# Nanobody replacements against a DUF6881 protein

The surface this nanobody covers combines strands, loops and a little helix, mixing hydrophobic and acidic side chains. It belongs to a DUF6881 domain-containing protein from Paraburkholderia. None of these binders has been made or tested; all structures and binding effects are predictions.

Target: MRVSDKPGKADGEQKMDEAFQPIYIDVAWTHDFEAEPIRLVSQLDNQRYEVRKLEFFRDGRVGYADGLKSAMGTQLGELPVPPLIEINSDAQFDARIIESTLFNQLWSKHAFGPEA

Starting nanobody: QVQLQESGGGLVQPGGSLRLSCAASGRTSNILSMSWFRQAPGKEREFVATAQWSSDSTFYADSVQGRFTVSRDNAKNTVYLQMNSLKPEDTAVYYCAILESPRKLLLYRYWGQGTQVTVSS

This is the structural model for those sequences.
Amino acid sequence: MRVSDKPGKADGEQKMDEAFQPIYIDVAWTHDFEAEPIRLVSQLDNQRYEVRKLEFFRDGRVGYADGLKSAMGTQLGELPVPPLIEINSDAQFDARIIESTLFNQLWSKHAFGPEA
Amino acid sequence: QVQLQESGGGLVQPGGSLRLSCAASGRTSNILSMSWFRQAPGKEREFVATAQWSSDSTFYADSVQGRFTVSRDNAKNTVYLQMNSLKPEDTAVYYCAILESPRKLLLYRYWGQGTQVTVSS
């Protein structure tokens, strides 16, 4: 069951047709769970939905997703990502905005490949 | 499908103590953390404390550090908030919330209905 309305799922919700300013975020998550990511890095659209995502795990595995392909069980979130101030109010998390160049470097290293 | 039931709220004098409980029922197998939030009239909901499942890790908002203690009982799917040295500023509705697996980065998907804590002379 979806808890949010997704762009493009409804009867033709429109996207911005001009350049928009994607937001890139890097979220550190402090925990002791072996199977959960310790760092989540996302590109958000203008409605704060994830459009590309990397998940970094304690053992060095890296998951990714972009809506067409994925690895390591990583999936794009189905809800808008909250504002950073809301994320950071929870002491488990430490979130920051990062530059597109850093995101693209991480993406190229971990998700971009001949098949990927 | 998780339901959360808070209890233990009430009226207490400044300096007093209360212990809140929150029991989770339904599909509880995916709980990673259970957390407390609070919302005072006219203010945004704010984080109070969290207990991570399967470890002894706890996290607190600065405003309650040293006064509040969060704990859990995994067998009962219950989280507790021991509130000591209560101040009028602690007056709020207290909510319990569950953090599940980040397959969808939805920090807190399930919330209780809240329990009122009032700290007043």

Numbering is sequential along each chain. Replacements are made in the binder, and each variant is compared with the parent, the best design so far.

## L106->F

Q: Is L106->F a predicted improvement or regression?

A: Neither; it performs on par. In CDR3, leucine has no stable contact, while phenylalanine reaches target V27, L40, P82, I87 and F93. These hydrophobic contacts bring no evident benefit, and the parent stays.

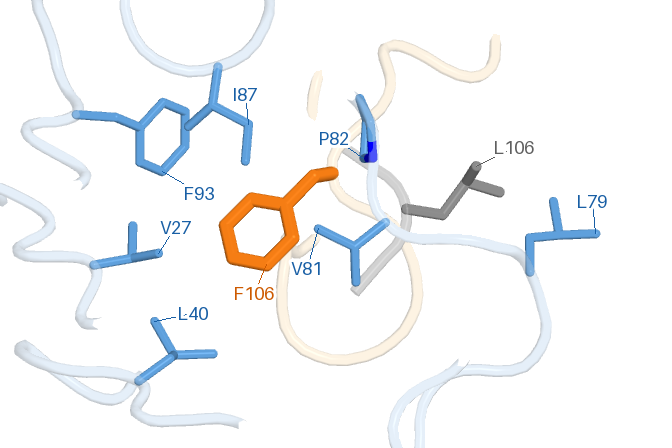
L106->F, old side chain gray and new orange, with target residues including V27, L40 and F93 in blue. These views use one predicted model apiece and draw its polar contacts as dashes; the text follows the consensus of the predictions, so the two can differ.

## L32->D and S101->F

Q: L32->D with S101->F: good or bad idea for predicted binding?

A: Bad idea; it drops sharply, and the variant cannot be reliably placed. In the parent, CDR1's L32 rests against target W29, F33 and E36, and CDR3's S101 grazes E36. Aspartate may suit that aromatic, acidic patch poorly, but neither replacement can be blamed separately.

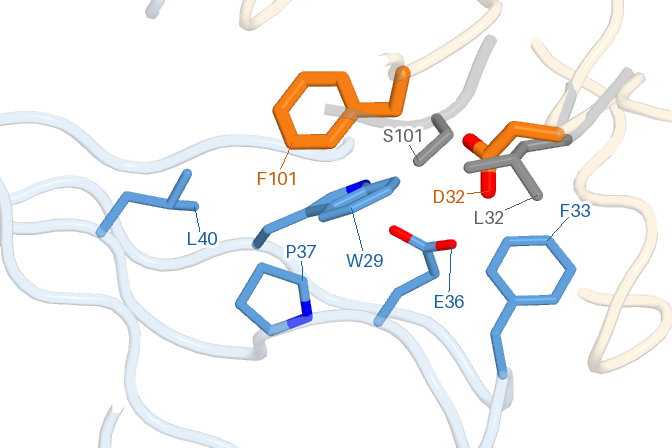
L32->D and S101->F laid onto the parent's pose, with target W29, F33 and E36.

## T50->Y

Q: Could T50->Y cost the binder some grip?

A: Yes, the predicted grip loosens greatly. This CDR2 threonine just brushes target Q92, and tyrosine leaves no dependable binding arrangement. The ring is probably too bulky.

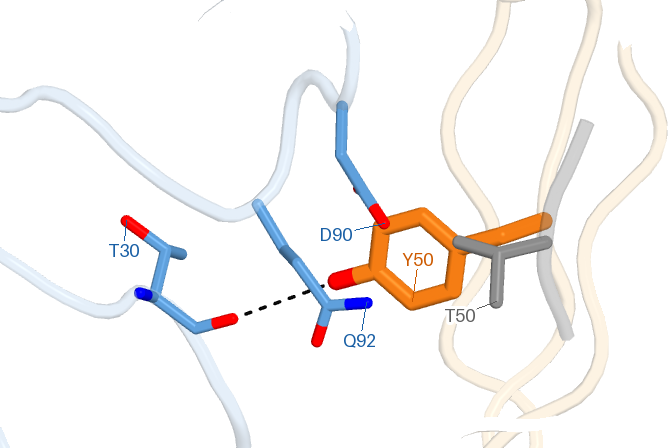
T50->Y with target T30, D90 and Q92.

## L105->M

Q: Weaker or stronger: the binder with L105->M?

A: Neither, by prediction. Methionine meets target L79, where this CDR3 leucine had no lasting partner. Binder K104 gains a backbone hydrogen bond with target E78, and binder L106 reaches target P82, yet the parent stays.

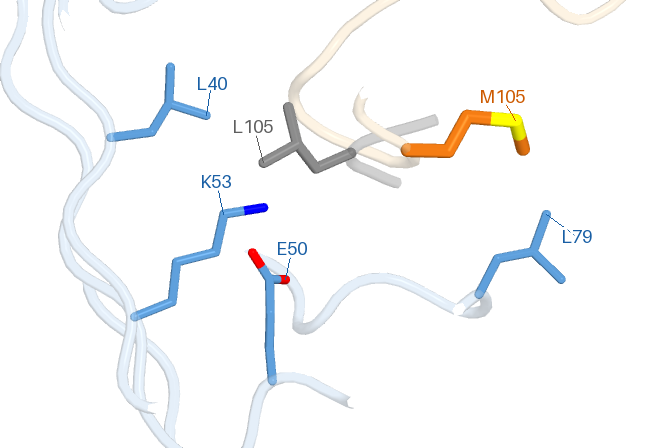
L105->M with target L40, E50, K53 and L79.

## L99->K

Q: Would L99->K be worth keeping?

A: No, predicted binding declines. Both CDR3 side chains touch target F93, but binder S33 loses its hydrogen bond to target Q92. A charge may be unwelcome in this snug spot.

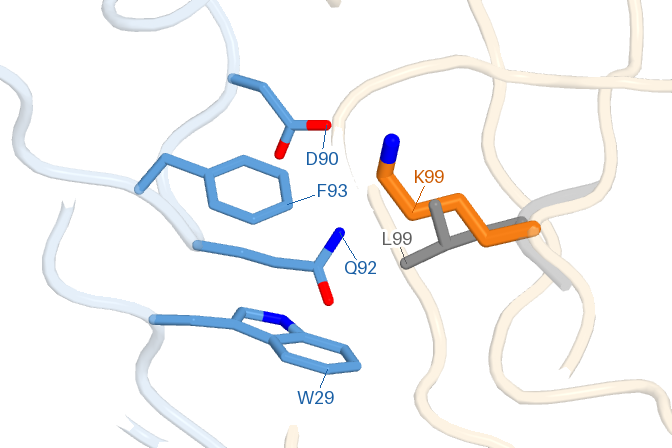
L99->K with target W29, Q92 and F93.

## S35->N and Y108->D

Q: Is S35->N with Y108->D an improvement or a regression?

A: A predicted regression. CDR3's tyrosine hydrogen-bonds to target D90 and Q92, whereas aspartate only skims target L79. Position 35 in CDR1 stays marginal, and binder R109 gains a salt bridge to target D90. Losing tyrosine's bonds is a plausible cause, though untested alone.

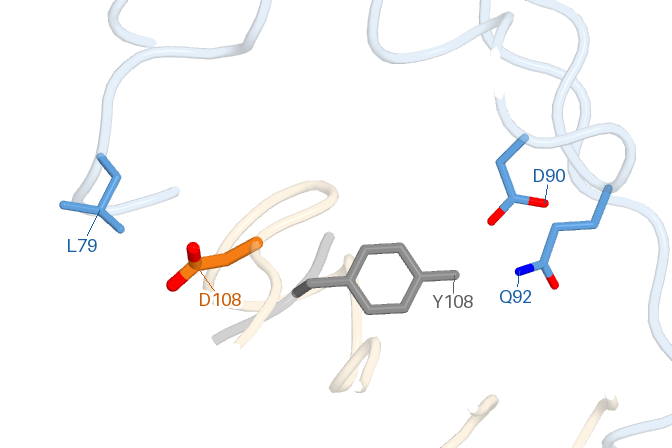
Y108->D with target L79, D90 and Q92.

## L99->I

Q: L99->I: good idea or bad idea?

A: Bad idea; predicted binding drops. Isoleucine keeps the contact with target F93, but binder Y108 no longer lies against target D90. Since lysine also fares worse, leucine's shape may matter more than hydrophobicity alone.

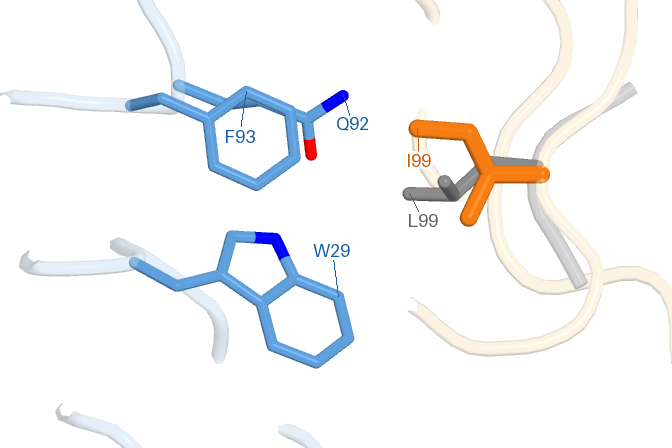
L99->I with target W29, Q92 and F93.

## S55->K and L107->R

Q: Could S55->K with L107->R loosen the grip?

A: No, the predicted grip tightens. CDR2's lysine settles against target D32, which serine only grazed, and CDR3's arginine keeps leucine's contact with target P82. Positive charge may suit this acidic target, though the individual contributions are unresolved. This variant becomes the parent.

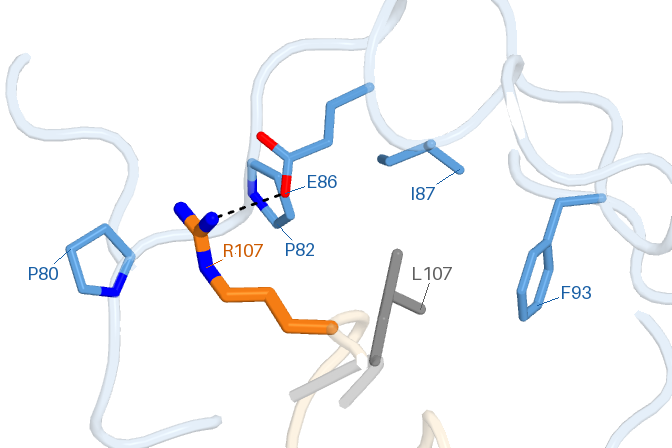
L107->R with target P80, P82 and E86.

## T50->S

Q: Weaker or stronger with T50->S?

A: Neither, in the model. Serine hydrogen-bonds to target Q92, which threonine leans on in this parent. Small hydroxyl side chains seem interchangeable here, and T50 stays.

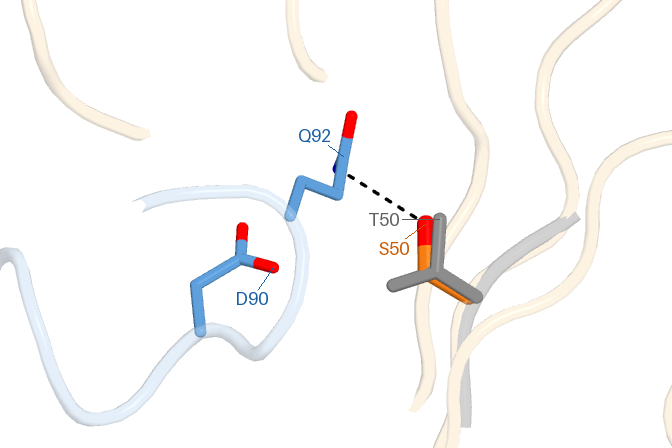
T50->S with target D90 and Q92.

## P102->F

Q: Would P102->F be worth adopting?

A: Yes, predicted binding improves. In CDR3, phenylalanine keeps proline's contacts with target W29 and F93 and adds L40, probably filling that hydrophobic patch better. Binder K104 gains a backbone bond with target E78, and binder L106 meets target V81. Although binder S33, S101 and R103 lose hydrogen bonds, this becomes the parent.

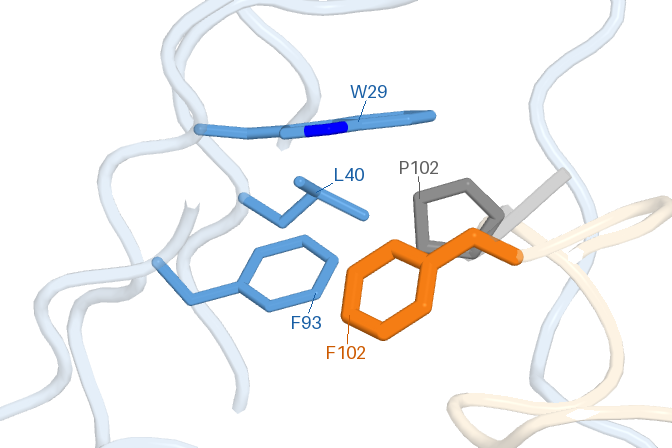
P102->F with target W29, L40 and F93.

## L106->F on the current parent

Q: Is L106->F now an improvement or a regression?

A: A predicted improvement, and it is carried forward. Leucine touches only target V81, while the ring spans E50, G77, L79, P80, V81 and P82. Binder R103 gains a hydrogen bond to target A35's backbone, and binder R107 leaves target P82. Perhaps this once neutral replacement helps because binder F102 now occupies the patch around target L40, steering the ring elsewhere.

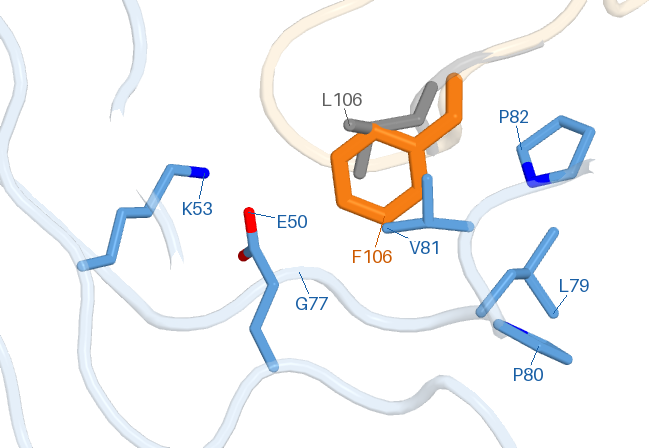
L106->F with target E50, G77 and L79 to P82.

## S54->M and L105->E

Q: S54->M with L105->E: good idea or bad idea?

A: Bad idea; predicted binding falls. CDR2's methionine loses serine's contact with target F33, although binder K55 picks it up. Glutamate, like leucine in this parent, touches target L79, but brings negative charge near target E78. Either replacement could be responsible.

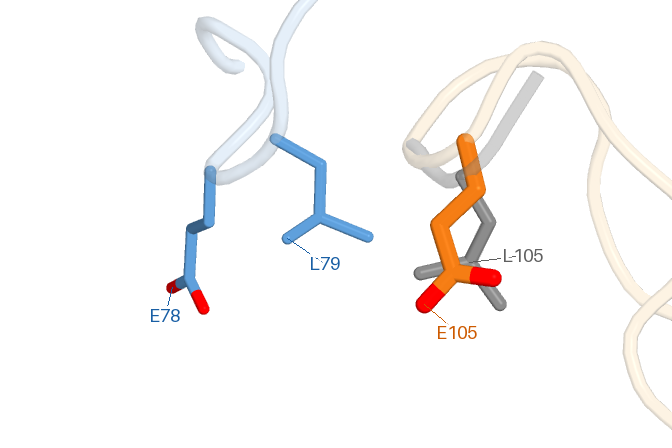
L105->E with target E78 and L79.

## F106->I

Q: Could F106->I cost some grip?

A: Yes, a great deal by prediction. Isoleucine retains only target V81 and P82, and binder R103 loses its bond to target A35. A short, branched side chain apparently cannot cover the surface the ring does.

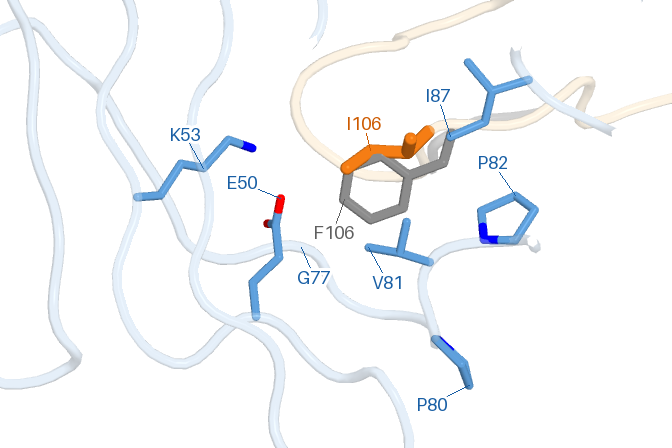
F106->I with target E50, G77, V81 and P82.

## S54->M

Q: Weaker or stronger with S54->M alone?

A: Neither, as computed, so the parent stays. Contact with target F33 disappears, while binder S33 regains its bond to target Q92. This points to L105->E as the likely liability in the earlier pair.

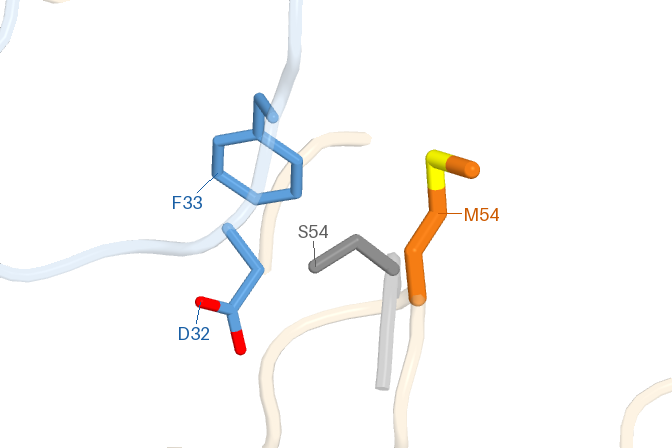
S54->M with target D32 and F33.

## S57->G

Q: Would S57->G be worth keeping?

A: No, predicted binding declines steeply. This CDR2 serine merely brushes target D32, so losing that contact explains little. Binder F106 also shifts from target G77, L79 and P80 toward L40. Glycine's flexibility might unsettle the whole fit.

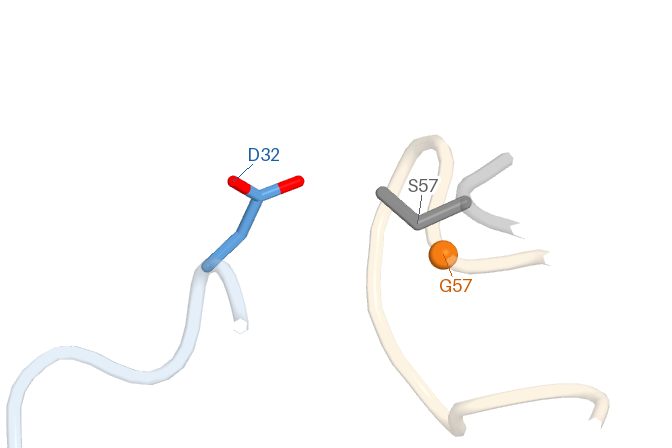
S57->G with target D32.

## K104->H

Q: Is K104->H an improvement or a regression?

A: A large predicted regression. CDR3's lysine hydrogen-bonds to target Q75 and pairs backbones with E78, whereas histidine just contacts L79. Binder R103 takes over Q75 and E78, but binder F102 loses target V27, W29 and L40. Lysine seems to hold the loop in register.

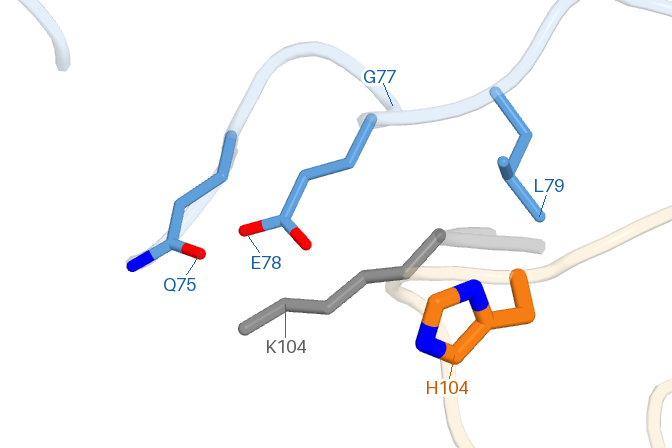
K104->H with target Q75, E78 and L79.

## S54->M and K55->S

Q: S54->M with K55->S: good idea or bad idea?

A: Neither, really; predicted binding holds steady, and the parent stays. Methionine only grazes target F33, and serine keeps lysine's contact with target D32. With S54->M neutral alone, K55 looks dispensable, suggesting that L107->R supplied the earlier pair's gain.

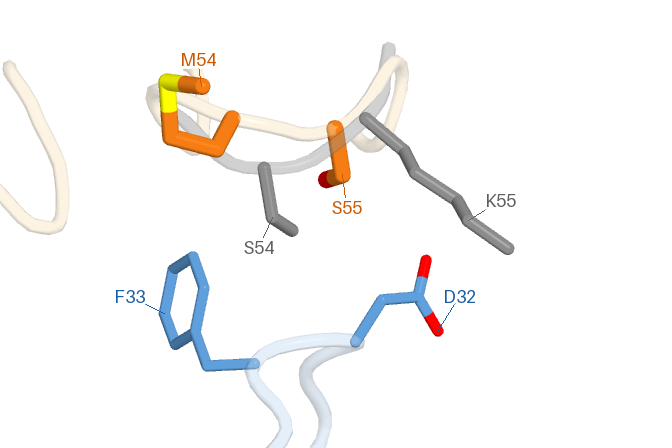
S54->M and K55->S with target D32 and F33.

## The resulting design

The best design carries S55->K, P102->F, L106->F and L107->R. It is predicted to bind far better than the start, with a confidently modelled interface.

Final sequence: QVQLQESGGGLVQPGGSLRLSCAASGRTSNILSMSWFRQAPGKEREFVATAQWSKDSTFYADSVQGRFTVSRDNAKNTVYLQMNSLKPEDTAVYYCAILESFRKLFRYRYWGQGTQVTVSS

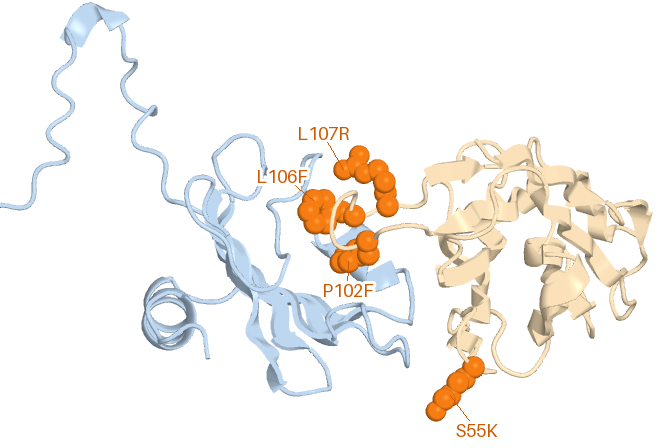
The final complex, target pale blue and binder pale orange, with replaced side chains as orange spheres.

## What this target wants

The predictions favor two aromatic anchors in CDR3: F102 against target V27, W29, L40, I87 and F93, and, in that setting, F106 along target L79 to P82. Basic residues accompany them. Binder R103 forms a salt bridge with target E55, K104 holds target Q75 and E78, and R107 bonds to target P80's backbone.

Elsewhere in the binder, they favor retaining leucine at 99, serine at 57 and a small hydroxyl side chain at 50. Binder L32 on target W29 and F33, and binder Y108 on target D90 and Q92, also look worth preserving, though each was changed only in a pair. Binder positions 54 and 55 appear tolerant.

The replacements to avoid, by prediction, are tyrosine at 50, glycine at 57, lysine or isoleucine at 99, histidine at 104 and isoleucine at 106. New acidic side chains also deserve caution, since every variant that includes one is predicted to bind worse.